# Antibody Fv variants against Arabidopsis lipid-transfer protein 5

The target is non-specific lipid-transfer protein 5 from Arabidopsis thaliana.

Target sequence: AISCGAVTGSLGQCYNYLTRGGFIPRGCCSGVQRLNSLARTTRDRQQACRCIQGAARALGSRLNAGRAARLPGACRVRISYPISARTNCNTVR

Starting Fv, with heavy chain (HC) and light chain (LC) each numbered sequentially: VH: QVQLVQSGAEVKKPGASVKVSCKAFGYTFTDSAMHWVRQAPGQGLEWVGWINTDSGGTNYAQKFQGRVTMTRDTSISTAYMELSRLRSDDTAVYYCARESQTSGALDIWGQGTMVTVSS VL: DIQMTQSPSSVSASVGDRVTIACRASESVFFFLNWYQQRPGKAPQLLIYAASKLESGVPSRFSGSGSGTDFTLTINSLQPEDFATYYCQQYIRPAFTFGGGTKLEIK

Nothing here rests on measurement; every structure and every effect on binding is predicted.

## Step 1: HC T30I

Problem: If HC T30I were made in CDR-H1, would binding to the target suffer?

Solution: No, predicted binding would actually improve. Both residues make a backbone hydrogen bond with target A1. Threonine also hydrogen-bonds to target R43, whereas isoleucine rests against it, and LC F32 gains contact with target A55. Arginine's long carbon stem may suit a nonpolar neighbor. The change enters the parent sequence.

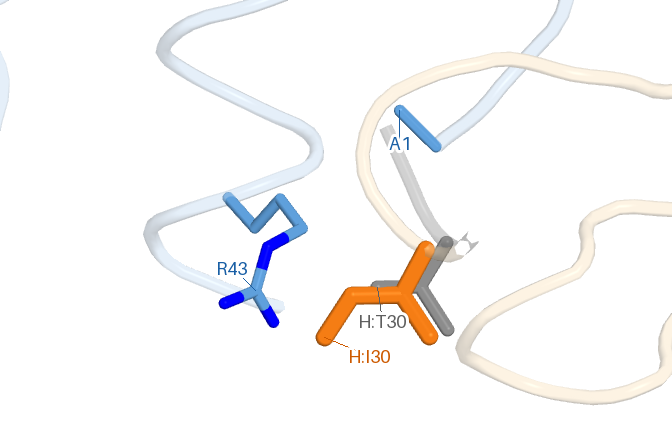
HC T30I beside target A1 and R43, with the old side chain gray, the new one orange and target residues blue. Each close-up shows one of several predicted models, with close polar atoms joined by dashes; the text counts only contacts that most of the models share.

## Step 2: HC W50K

Problem: Would HC W50K, in CDR-H2, strengthen how the binder grips the target?

Solution: No, it greatly weakens the predicted grip. Tryptophan lies against target I2 and S3, while the lysine variant cannot be placed reliably. A flexible, charged chain is probably a poor substitute for a broad ring against this N-terminal segment. The parent sequence keeps tryptophan.

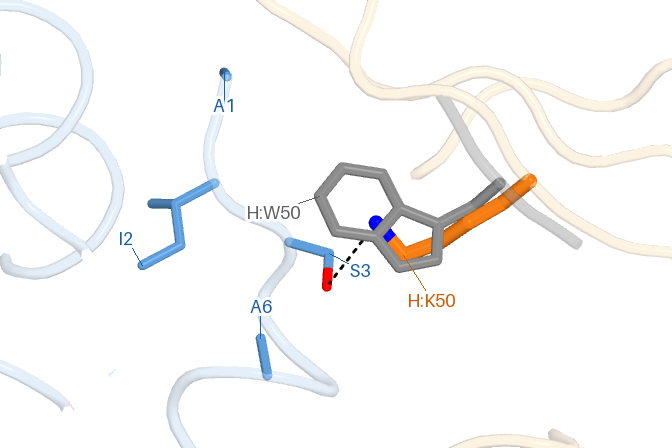
HC W50K with target A1, I2, S3 and A6.

## Step 3: HC H35A

Problem: Is the HC H35A variant worth pursuing for binding?

Solution: No, it is predicted to bind worse. This CDR-H1 histidine only grazes target S3, and alanine makes no lasting contact. However, HC W50 also loses its contact with target I2, suggesting that histidine helps hold the tryptophan in position. Histidine stays.

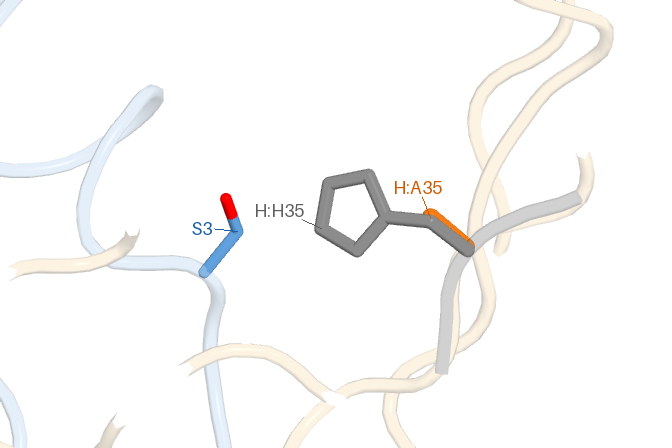
HC H35A near target S3.

## Step 4: LC F31K

Problem: Which direction does binding move with LC F31K in CDR-L1?

Solution: Upward, in the prediction. Phenylalanine touches target Y15, A55, A58 and L59. Lysine keeps only A58 but adds a backbone-to-backbone hydrogen bond with it. Nearby, LC F30 trades target G12 for L59 and LC F32 gains target Y15; farther off, HC W50 gains target A6. Removing one of three consecutive rings may let the loop settle better. The parent sequence takes the change.

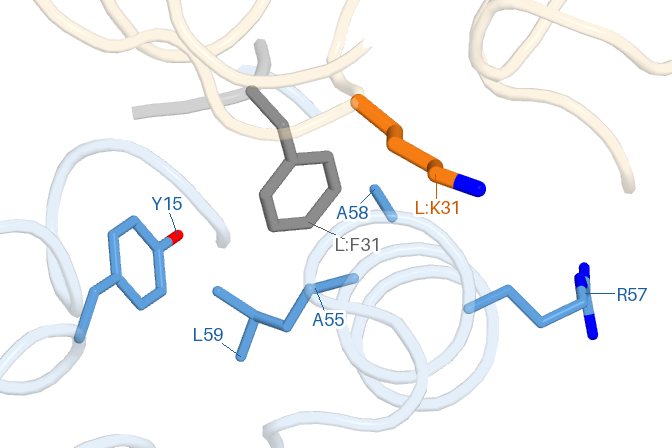
LC F31K with target Y15, A55, A58 and L59.

## Step 5: LC K31I

Problem: What does LC K31I do to the interaction with the target?

Solution: Nothing notable; the modelled interaction holds. Isoleucine gives up the backbone hydrogen bond but touches both target A58 and L59. Since a nonpolar residue does about as well, the previous gain probably owes more to losing phenylalanine than to adding a charge. Lysine remains in the parent sequence.

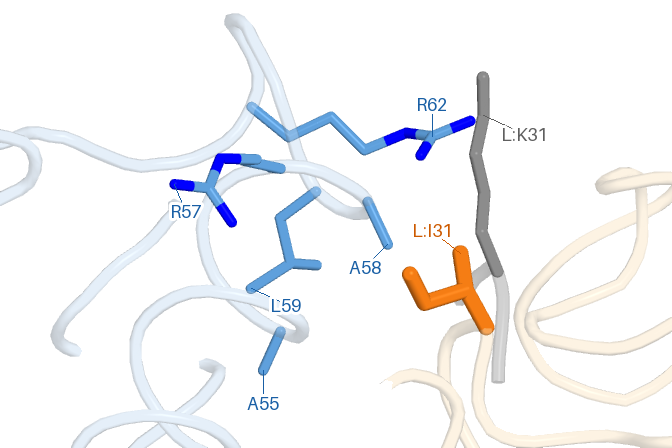
LC K31I with target A58, L59 and R62.

## Step 6: HC A33L

Problem: Does the HC A33L variant still hold onto the target as well as before?

Solution: No, it is expected to hold on far less well. This CDR-H1 alanine sits directly against target S3, and with leucine the complex has no dependable arrangement. The likely reason is that the space fits a methyl group and little more. Alanine is retained.

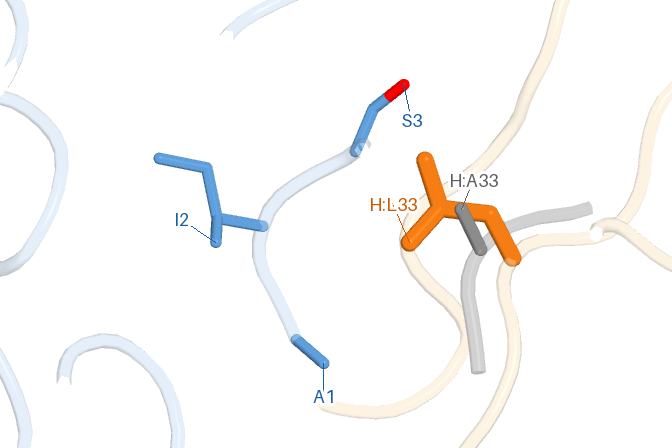
HC A33L beside target A1, I2 and S3.

## Step 7: LC F30Y

Problem: If LC F30Y were made in CDR-L1, would binding suffer?

Solution: No, predicted binding would hold steady. Either ring lies against target Y15 and L59, and the added hydroxyl finds no evident partner. Some contacts elsewhere lapse, including LC F32 with target A58, at no clear cost. The parent sequence keeps phenylalanine.

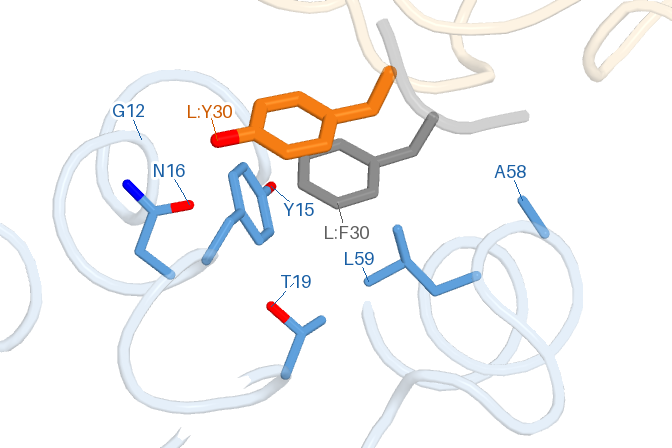
LC F30Y with target G12, Y15 and L59.

## Step 8: LC P94D

Problem: Would LC P94D, in CDR-L3, strengthen the binder's grip?

Solution: No, it weakens the computed grip. Proline merely brushes target G5, and aspartate brushes target G5 and A6, so the contacts do not explain the loss. Proline restricts backbone motion and may help shape this loop. It stays.

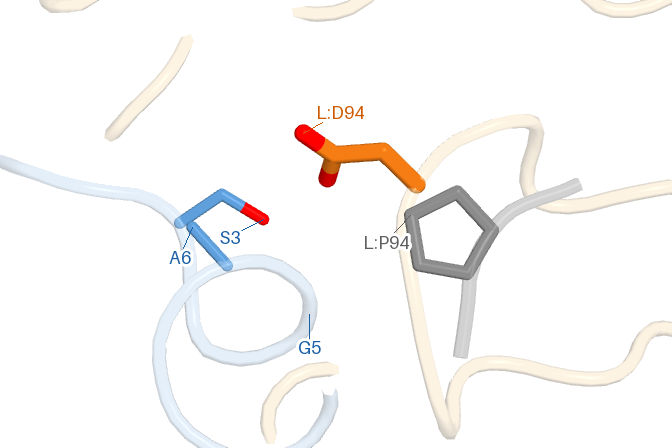
LC P94D near target S3, G5 and A6.

## Step 9: HC G104Q

Problem: Is the HC G104Q variant worth pursuing?

Solution: Not for binding, which is predicted to stay about the same. This CDR-H3 glycine hardly reaches target C4, whereas glutamine rests on it and hydrogen-bonds to the backbone of target C51. Other contacts appear too, but HC E99 stops packing against target C4 and LC Y91 loses its backbone hydrogen bond to target T8. Gains and losses may cancel. Glycine is kept.

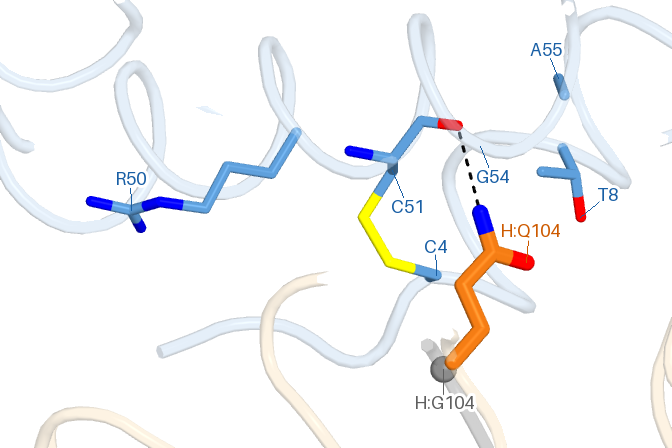
HC G104Q with target C4, T8, R50 and C51.

## Step 10: LC F32T

Problem: Which direction does binding move with LC F32T?

Solution: Downward, as modelled. This CDR-L1 phenylalanine spans a largely nonpolar helical patch formed by target T8, Y15, A55, A58 and L59. Threonine keeps no stable contact, and the bond from LC Y91 to target T8 also goes. The small, polar side chain seems too short to cover the patch. The change is dropped.

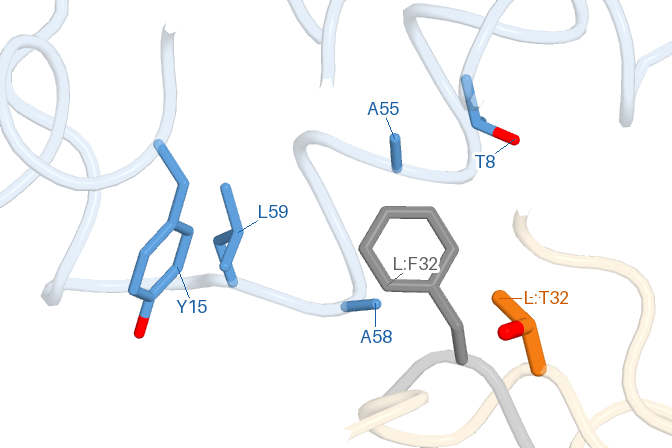
LC F32T with target T8, Y15, A55, A58 and L59.

## Step 11: HC Q101Y

Problem: What does HC Q101Y, in CDR-H3, do to the interaction?

Solution: It loosens the predicted interaction greatly. Glutamine lies against target Q47 and hydrogen-bonds to it through the backbone. Tyrosine leaves that residue for target R50, and HC D54 loses its salt bridge with target R43. The rigid ring may shift how the heavy chain sits on this helix. Glutamine stays.

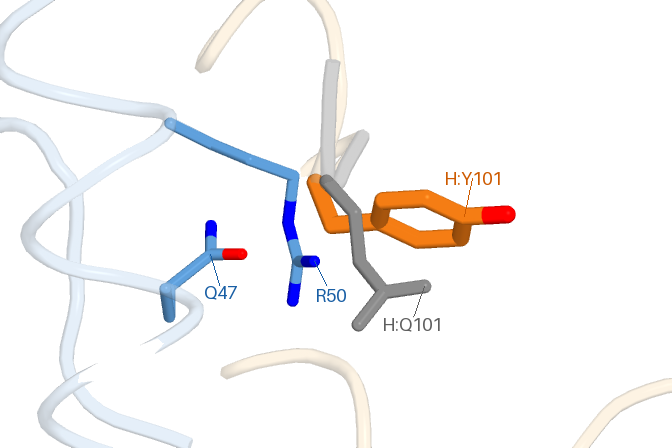
HC Q101Y beside target Q47 and R50.

## Step 12: LC F32W

Problem: Does the LC F32W variant hold onto the target as well as the parent sequence?

Solution: No, it is predicted to hold on less well. Tryptophan keeps target T8, A55 and L59 but loses Y15 and A58, while LC K31 comes near the similarly positive target R62. With threonine also worse, the patch appears to favor phenylalanine's particular size and shape. Phenylalanine remains.

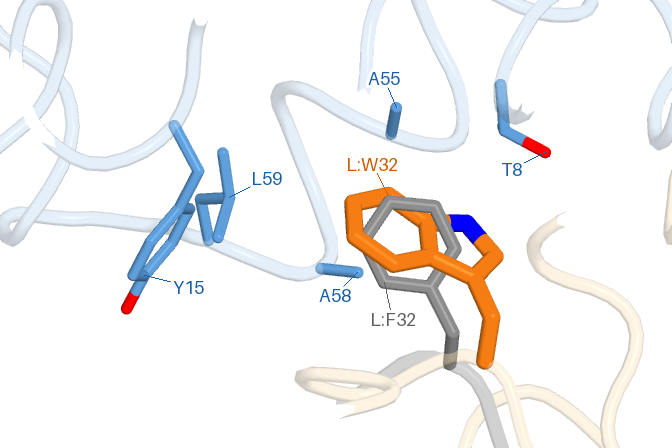
LC F32W among target T8, Y15, A55, A58 and L59.

## Step 13: HC D54W

Problem: If HC D54W were made in CDR-H2, would binding suffer?

Solution: Yes, predicted binding would suffer badly. Aspartate forms a salt bridge with target R43, though it also lies near the negative target D44. Tryptophan removes the charge and adds bulk, leaving no trustworthy model of the complex. The attraction probably outweighs the repulsion. Aspartate is retained.

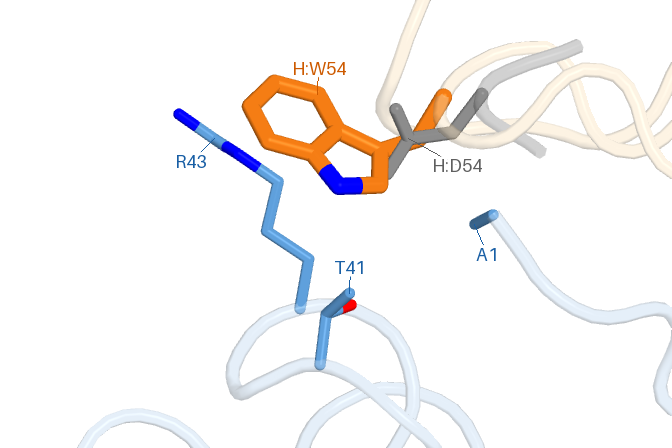
HC D54W with target A1, T41 and R43.

## Step 14: LC I92N

Problem: Would LC I92N, in CDR-L3, strengthen how the binder grips the target?

Solution: Yes, it strengthens predicted binding. Asparagine preserves the backbone hydrogen bonds to target T8 and G9 but gives up isoleucine's contact with target Y15. Some packing elsewhere also disappears, so the contacts do not account for the gain. A polar side chain may be more comfortable here if partly exposed to water. The change joins the parent sequence.

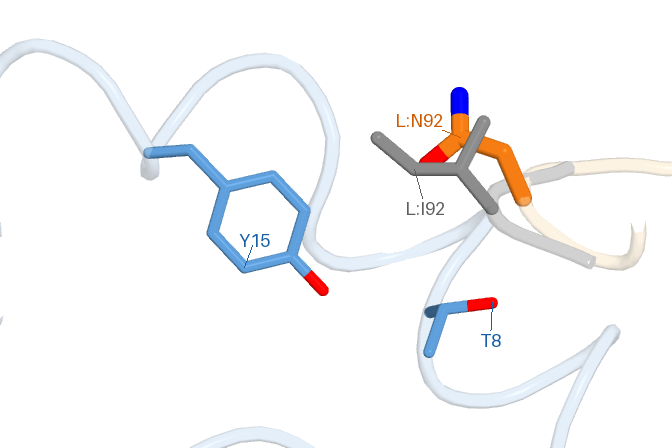
LC I92N beside target T8 and Y15.

## Step 15: HC D54I

Problem: Is the HC D54I variant worth pursuing for binding?

Solution: No, it is expected to bind far worse. Aspartate both leans on target R43 and pairs with its charge; the isoleucine variant finds no convincing placement. Isoleucine is much smaller than tryptophan, so the missing charge is a likelier common cause than bulk alone. Aspartate stays again.

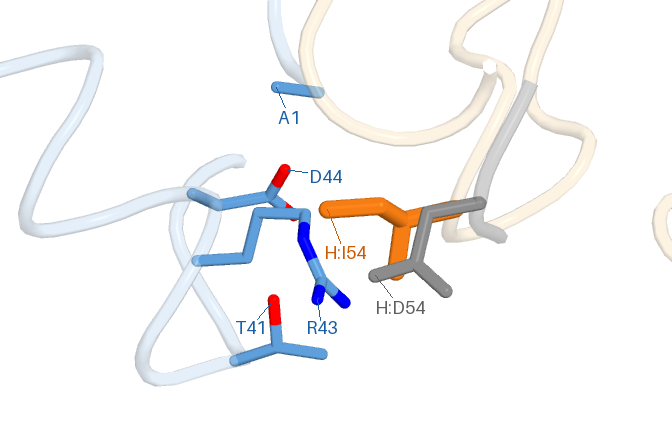
HC D54I laid onto the earlier design's pose, with target A1, T41, R43 and D44.

## Step 16: HC N52D

Problem: Which direction does binding move with HC N52D in CDR-H2?

Solution: Sharply downward, by prediction. Asparagine touches target A1 and hydrogen-bonds to both its backbone and target D44. The variant's position on the target is uncertain. Aspartate has nearly the same shape, but its side chain cannot donate hydrogen bonds and would presumably repel target D44. Asparagine is kept.

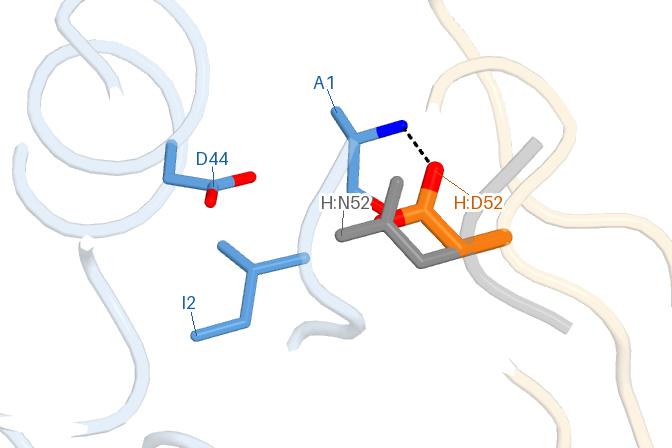
HC N52D with target A1, I2 and D44.

## Step 17: HC S32D

Problem: What does HC S32D, in CDR-H1, do to the interaction?

Solution: It greatly loosens the computed interaction. Serine only skims target A1, and the variant yields no reliable complex, so direct contacts explain little. A larger, negative residue next to HC D31 might disturb the loop. Serine remains.

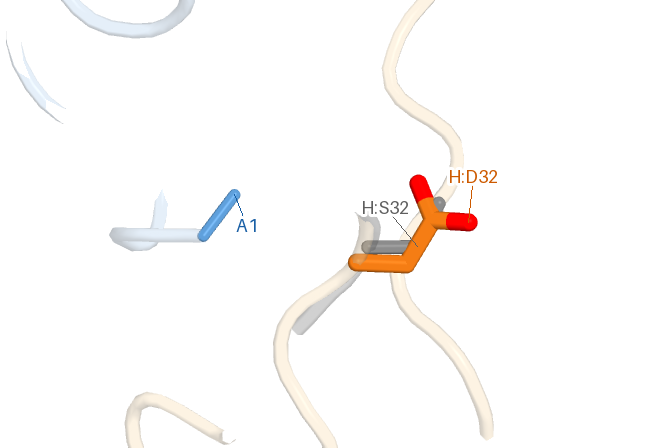
HC S32D near target A1.

## HC T30I, LC F31K and LC I92N together

The best design of the series carries these three changes. Its predicted binding is far better than that of the starting Fv, and its interface is modelled with moderate confidence.

Final sequence: VH: QVQLVQSGAEVKKPGASVKVSCKAFGYTFIDSAMHWVRQAPGQGLEWVGWINTDSGGTNYAQKFQGRVTMTRDTSISTAYMELSRLRSDDTAVYYCARESQTSGALDIWGQGTMVTVSS VL: DIQMTQSPSSVSASVGDRVTIACRASESVFKFLNWYQQRPGKAPQLLIYAASKLESGVPSRFSGSGSGTDFTLTINSLQPEDFATYYCQQYNRPAFTFGGGTKLEIK

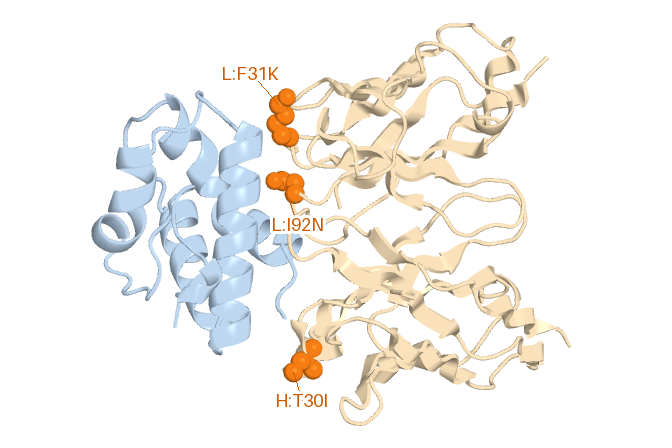
The whole final complex, with the target pale blue, the binder pale orange and the side chains of HC I30, LC K31 and LC N92 as orange spheres.

## What this target wants from a binder

Around the target's N-terminus, the predictions favor a close fit: a small residue at HC 33, a broad ring at HC 50 and a neutral amide at HC 52. HC E99 adds hydrogen bonds to target S3 and C4, though no step tests it. Target R43 appears to want a negative partner at HC 54 and prefers isoleucine to threonine at HC 30, while target Q47 pairs well with glutamine at HC 101.

On the light chain, the predictions favor phenylalanine at LC 32 against target T8, Y15 and A55. Phenylalanine or tyrosine serves at LC 30, and lysine or isoleucine at LC 31. At LC 92, where the backbone makes the hydrogen bonds, asparagine does better than isoleucine.

The predictions argue against extra bulk at HC 33 or HC 101, lysine at HC 50, hydrophobic replacements at HC 54, resizing LC 32, and aspartate at HC 32, HC 52 or LC 94. They also favor keeping HC S32, HC H35 and LC P94, which scarcely meet the target yet prove costly to replace in the variants tried.